A phenylalanine sits next to a proline in a loop of the target, a ribosomal L7Ae/L30e/S12e/Gadd45 family protein from the DPANN group (the sequence may be a single domain of it). The binder facing this loop is a nanobody. All structures and binding effects described here are inferred by computation, and none has been observed in an experiment.

Target sequence: MSVEDLKKIINENIIIGTDRVIKGLKNNKIKKVFLASNCKKQTKEDILHYAKLGKIQVVELNIPNEEVGIVCKKPFSISVIGY

Starting nanobody: QVQLVETGGGLVQPGGSLRLSCTASGFTSNRYYSNWVRQAPGKGLEWLSGINERYGITYYADSVKGRFTISRDNAKNTLYLQMNSLQPDDTAVYFCAKADTNKEYSGNPLALFDYWGQGTQVTVSS

Residues are numbered sequentially along each chain, not by an antibody scheme. The proline and phenylalanine are target P75 and F76, followed by S77, and a nearby target helix carries N65, E66, E67 and I70.

In the starting nanobody, Y33 of CDR1 lies against target P75 and F76, while framework W47 and CDR2 Y59 also meet the proline. CDR2 faces the target helix through N52, R54, Y55 and I57, and CDR3 brings Y105, P109 and L112 to target F76. Each step mutates the running best, which is initially this nanobody, and is judged against it.

Step 1 makes Y105M+L112I in CDR3, and predicted affinity is lower. Both original side chains rest on target F76, and Y105 also touches target I16 and forms a backbone hydrogen bond with target S77. The mutant cannot be placed reliably on the target, so its contacts are unknown. Losing a ring and moving a branch point may spoil the fit around the phenylalanine. The starting design stays.

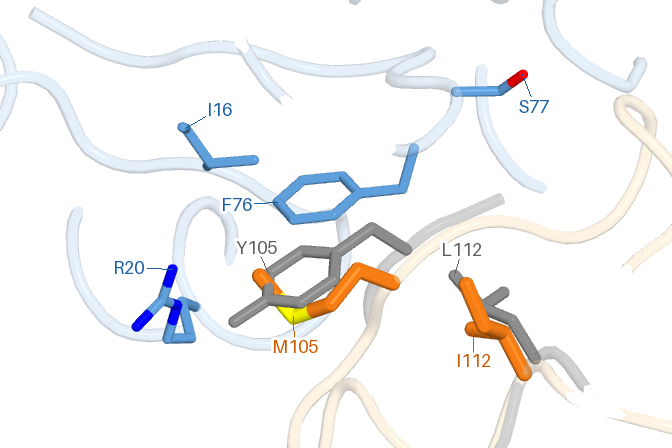
Y105M+L112I near target I16, F76 and S77, with old side chains in gray, new ones in orange and target residues in blue. Only one of the repeated predictions is pictured each time, with dashes for its possible hydrogen bonds; a bond that most other predictions lack is treated as absent in the text.

In step 2, I57W+Y105I is predicted to be harmful. A bulky indole replaces the CDR2 isoleucine that leans on target I70, and a short branched side chain replaces the ring on target I16 and F76. Again no dependable binding arrangement emerges, so either mutation could be responsible, and neither is kept.

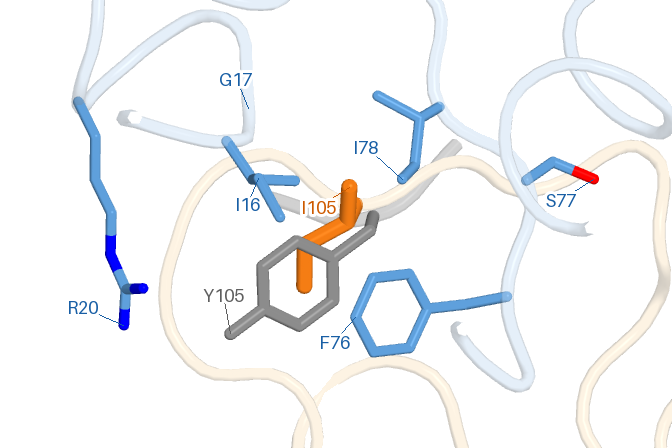
Y105I beside target I16, R20, F76 and S77.

With A99H+T101V in CDR3, step 3, the modelled interface improves. A99 has no stable partner, whereas the larger histidine reaches target F76. Valine, similar in shape to threonine, preserves the contact with target E66 and the backbone hydrogen bond to target S77, so the hydroxyl appears dispensable. Elsewhere, binder R31 gains a salt bridge to target E66 and binder N102 a hydrogen bond to target N65, while Y105 loses its backbone bond and P109 slips off the phenylalanine. The credit cannot be divided, and both mutations enter the running best.

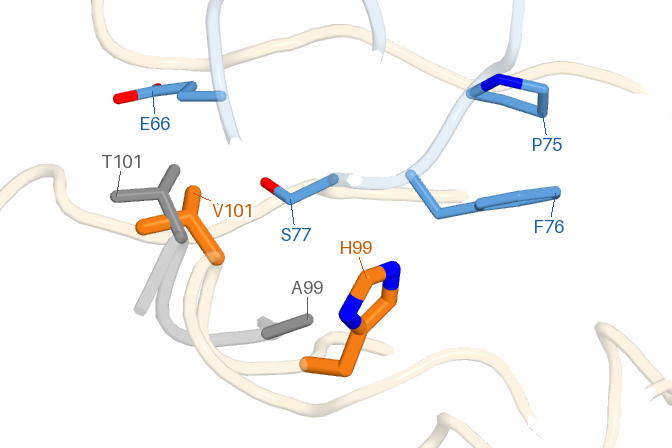
A99H+T101V with target E66, P75, F76 and S77.

Step 4 tries N52Y+E104T, and predicted affinity is much lower. In CDR2, Y52 retains the hydrogen bond to target E66 and adds packing against it and target I70. In CDR3, E104 only grazes target T18, and T104 settles against target N65 and S77 instead. New backbone bonds form, but binder Y55 and V101 lose their packing on target E66, and H99 leaves target F76. The new contacts may come at the price of a poorer overall fit. The pair is dropped.

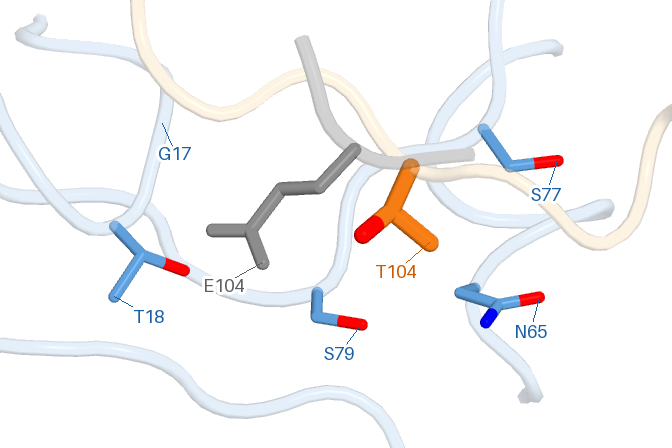
E104T among target T18, N65, S77 and S79.

Y33F+R54K, in step 5, is predicted to be very harmful. Y33 covers target P75 and F76, and R54 forms a salt bridge with target E66. The mutations preserve the ring and the positive charge, yet they yield no trustworthy model of the complex. The tyrosine hydroxyl, the reach of arginine's guanidinium group, or both may matter. The running best is unchanged.

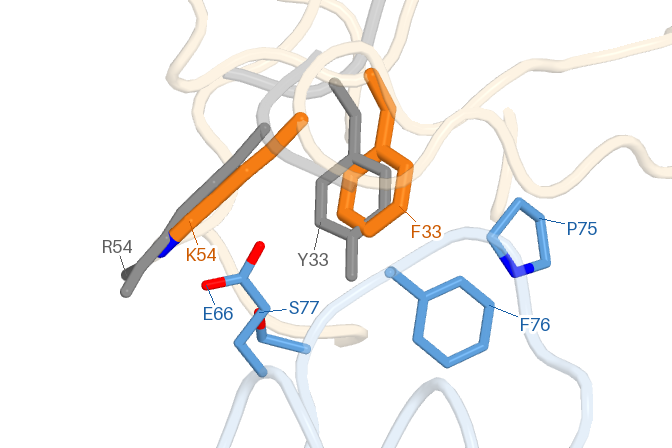
Y33F+R54K alongside target E66, P75, F76 and S77.

Step 6 introduces N52L+F113M, and predicted affinity is higher. Position 52 gives up its hydrogen bond to target E66 and lays a leucine against target I70. Burying two aliphatic side chains together may be worth more than a polar bond that competes with water. Position 113, in CDR3, has no persistent target contact before or after, though an indirect effect cannot be excluded. Both mutations are carried forward, even though binder Y55 loosens from target E66 and H99 from target F76.

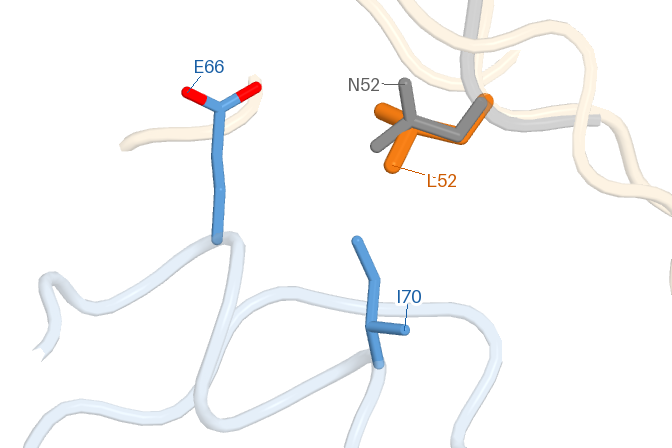
N52L next to target E66 and I70.

In step 7, Y105W+G107Q makes the modelled interface deteriorate sharply. W105 still meets target I16 and F76 and extends to target R20, where Q107 also packs in place of a glancing glycine. Binder Y55 gains contacts with the target helix too, so the contacts do not explain the loss. Perhaps CDR3 needs the flexibility of glycine, or has too little room for tryptophan. Neither mutation is retained.

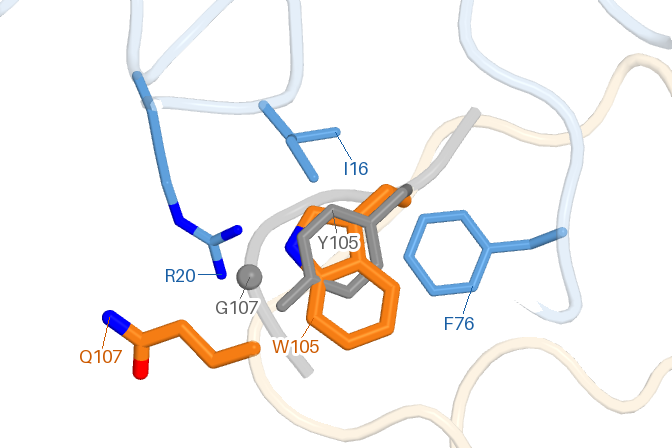
Y105W+G107Q with target I16, R20 and F76.

Step 8 is the single CDR2 mutation Y55R, which is predicted to be harmless. The tyrosine only brushes target E66 and I70, while the arginine forms a salt bridge with target E67. A charge pair often repays little more than the cost of shedding water and ordering a long side chain, which may be the case here. With no clear gain, the running best keeps Y55.

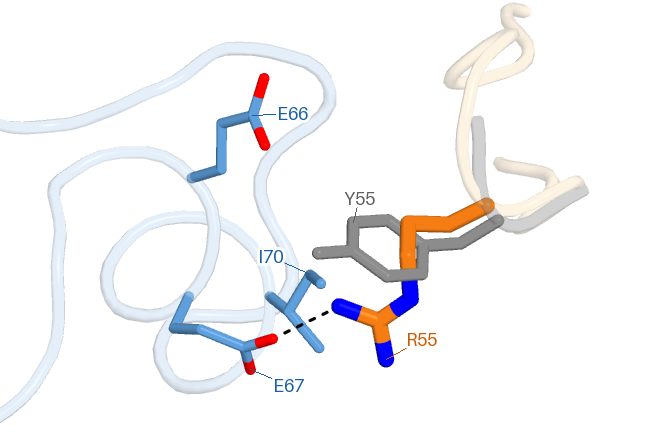
Y55R facing target E66, E67 and I70.

For H99P+G107D in step 9, predicted affinity is far lower. Both original residues make only marginal contact, H99 with target P75 and F76 and G107 with target R20, and the mutant finds no convincing position on the target. Introducing proline and removing glycine both restrict the backbone, so a change in the shape of CDR3 is a plausible cause. The pair is discarded.

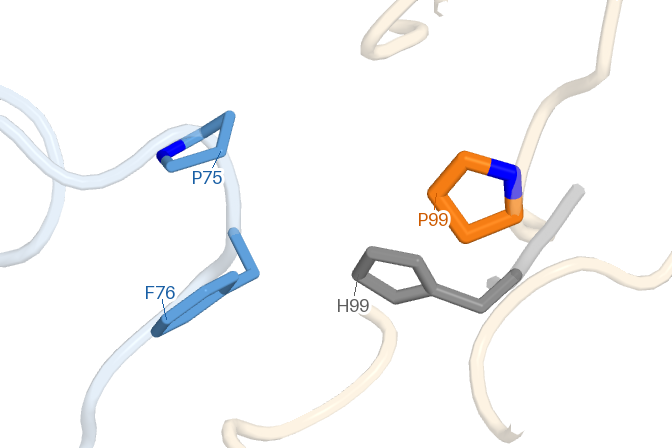
H99P near target P75 and F76.

Step 10 combines E104N+L112T, and the modelled interface deteriorates greatly. In the running best, E104 now lies against target T18 and hydrogen-bonds to its side chain and backbone. The shorter N104 bonds to target N65 and S79 instead. Meanwhile the small, polar T112 loses leucine's contact with target F76, and binder Y33 loses its bond to the backbone of target S77. The new polar contacts apparently cannot make up for these losses, and the running best stands.

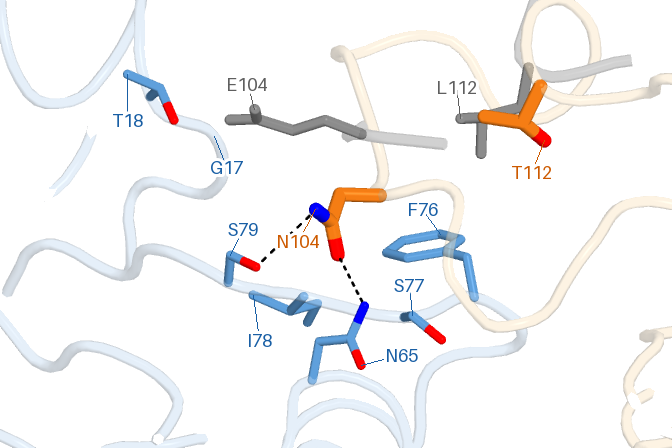
E104N+L112T with target T18, N65, F76 and S79.

In step 11, Y33L+V101P is predicted to be strongly harmful. The mutant complex is too uncertain to read, but the old contacts suggest reasons. Leucine lacks both the ring that covers target P75 and F76 and the hydroxyl that can bond to the backbone of target S77. V101 bonds to that same serine through its own backbone, which proline would constrain and deprive of its amide hydrogen. Both original residues stay.

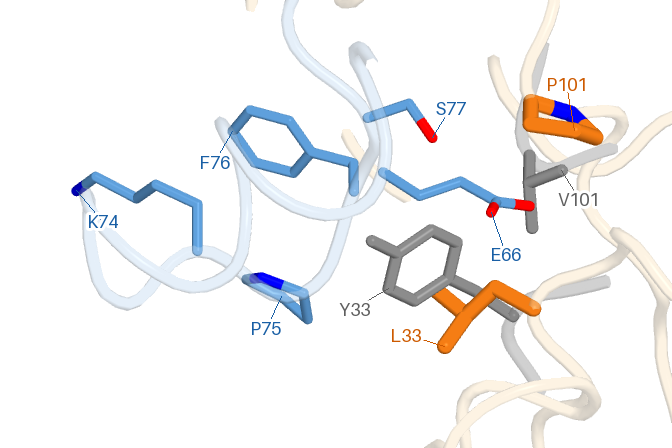
Y33L+V101P beside target E66, P75, F76 and S77.

Step 12, Y55F+Y105F, leaves predicted affinity about the same. Each mutation removes only a hydroxyl. F55 skims target E66 and I70 as the tyrosine does, and F105 maintains the packing on target I16 and F76. Neither hydroxyl seems to contribute much, but removing them brings no advantage, so the tyrosines remain.

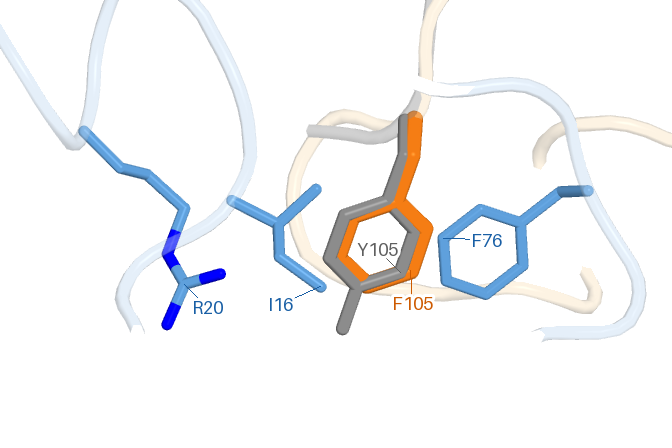
Y105F with target I16, R20 and F76.

With I57N+Y105I in step 13, predicted affinity is much lower. N57 still touches target I70, but offers a polar amide to a hydrocarbon surface. I105 stays on target F76 and no longer reaches target I16. Every variant so far with a nonaromatic residue at 105 fares worse, which suggests that a ring is useful there, although each also carries a second mutation. This pair is set aside.

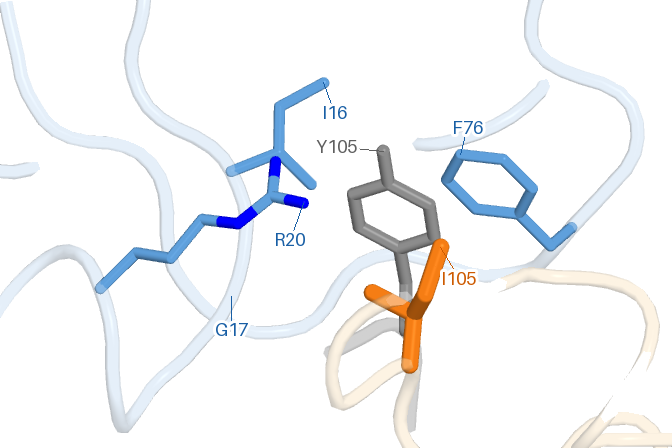
Y105I near target I16, G17, R20 and F76.

Step 14 makes L52W+R54T in CDR2, and the modelled interface deteriorates severely. Threonine cannot reproduce the salt bridge from R54 to target E66, and tryptophan may be too large for the place where leucine meets target I70. These remain inferences from the old contacts, because the mutant has no well-defined binding mode. The running best is unaltered.

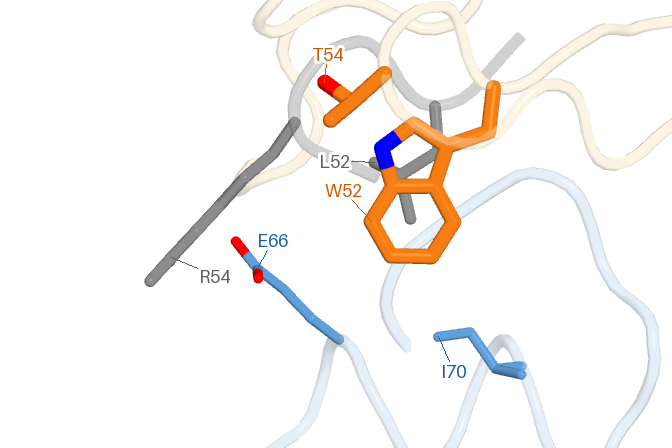
L52W+R54T facing target E66 and I70.

N102S+E104H, the CDR3 pair in step 15, is predicted to be very harmful. The shorter S102 loses the hydrogen bond to target N65 and scarcely reaches it. H104 still rests on target T18, but without glutamate's bonds to its side chain and backbone. This polar part of the site seems to need well-placed hydrogen bonds as well as proximity. Neither mutation is adopted.

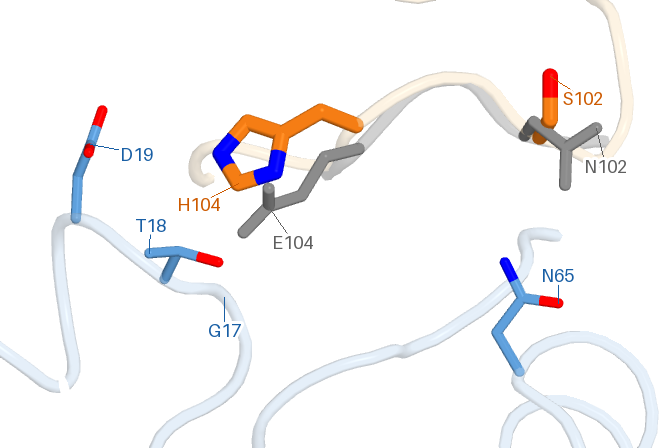
N102S+E104H among target G17, T18, D19 and N65.

In step 16, P109I is predicted to be helpful. The CDR3 proline, by now back in contact with target F76, gives way to an isoleucine that spans both target P75 and F76. Since the mutation comes alone, the gain belongs to it. Fuller burial of these two nonpolar rings is the likely reason, although a freer backbone could also contribute. I109 joins the running best.

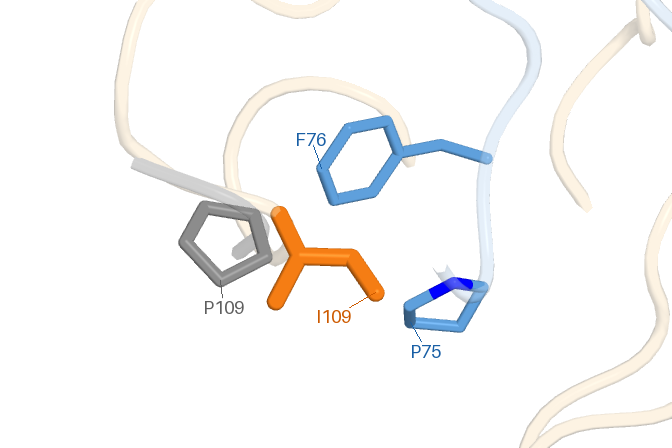
P109I beside target P75 and F76.

Step 17 tests N102D, and predicted affinity is essentially unchanged. Aspartate has nearly the size and shape of asparagine and preserves the hydrogen bond to target N65. This suggests that an acceptor at the right distance is enough, with or without a negative charge. The running best retains N102.

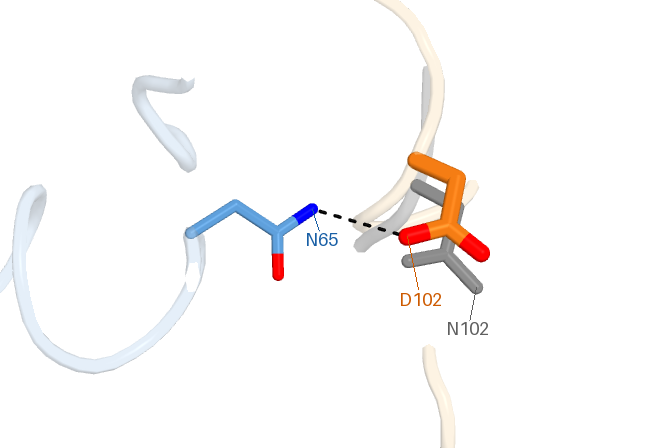
N102D next to target N65.

With Y33A+E104D in step 18, the modelled interface deteriorates markedly. Y33 covers target P75 and F76 and bonds to the backbone of target F76 and S77, whereas alanine manages only a faint touch on the proline. D104 keeps glutamate's charge but leaves target G17 and T18 for target N65 and S79, as asparagine does, so length seems to govern where this side chain goes. Binder I57, N102 and I109 also lose contacts. The pair is not carried forward.

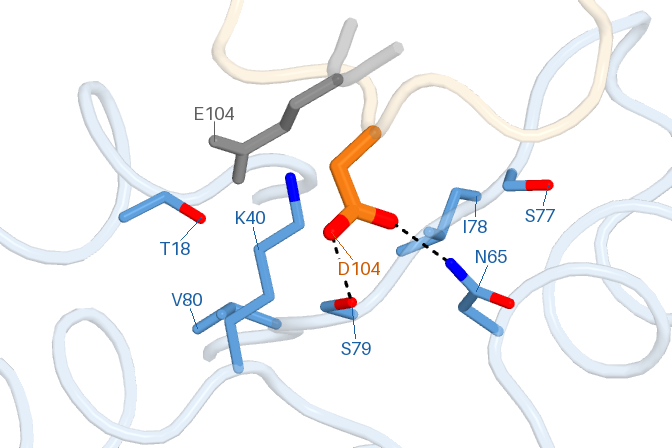
E104D with target T18, N65, S77 and S79.

Step 19 makes V101L+N102R in CDR3, and predicted affinity is far lower. L101 preserves the packing on target E66 and the backbone bond to target S77, but not valine's backbone bond to target N65. R102 loses its position's hydrogen bond to that same residue. Binder E104 and Y33 also lose bonds to the target backbone, as though the larger side chains displace their neighbours. Both mutations are rejected.

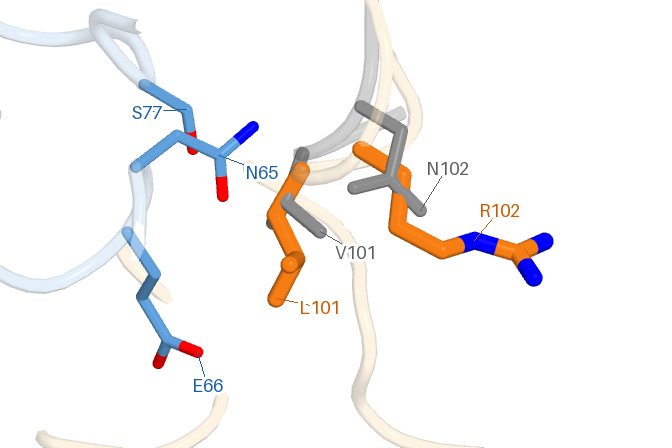
V101L+N102R near target N65, E66 and S77.

The best design overall is the one from step 16, N52L+A99H+T101V+P109I+F113M. Its predicted affinity is much higher than that of the starting nanobody, and its interface is modelled with confidence.

Final nanobody: QVQLVETGGGLVQPGGSLRLSCTASGFTSNRYYSNWVRQAPGKGLEWLSGILERYGITYYADSVKGRFTISRDNAKNTLYLQMNSLQPDDTAVYFCAKHDVNKEYSGNILALMDYWGQGTQVTVSS

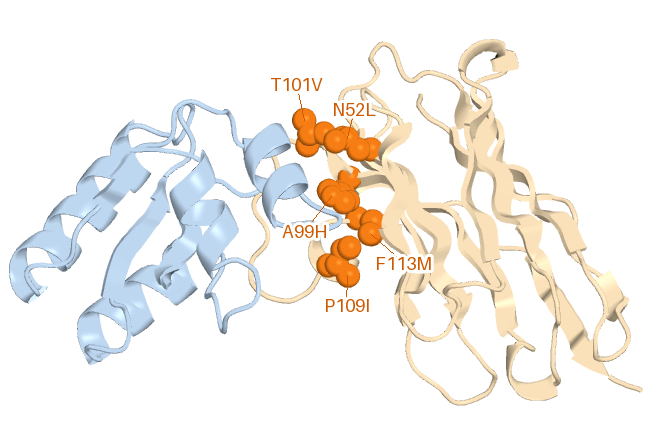
The whole final complex, with the target in pale blue, the binder in pale orange and the side chains that differ from the start as orange spheres.

Against this target, the predictions favor a nonpolar enclosure around target P75 and F76, built from binder Y33, W47, Y59, Y105, I109 and L112. Isoleucine in place of proline at 109 is the one gain traced to a single mutation. Position 33 appears to need tyrosine, which supplies both packing and hydrogen bonds to the target backbone. Position 105 accepts tyrosine or phenylalanine, either of which spans target I16 and F76.

Along the target helix, they favor medium-sized aliphatic side chains at binder 52 and 57 against target I70, arginine at 54 for target E66, and a compact valine at 101 whose backbone bonds to target N65 and S77. Binder position 55 tolerates tyrosine, phenylalanine or arginine. At the polar edge, the preferred residues are asparagine or aspartate at 102 for target N65, and glutamate at 104, long enough to bond with target T18.

The predictions disfavor large aromatics at binder 52, polar replacements at 57 or 112, shorter side chains at 104, proline at 99 or 101, and the loss of Y33, R54 or G107, although all these warnings come from paired mutations. They also caution against pursuing extra contacts for their own sake, since several variants that add hydrogen bonds or packing have much lower predicted affinity.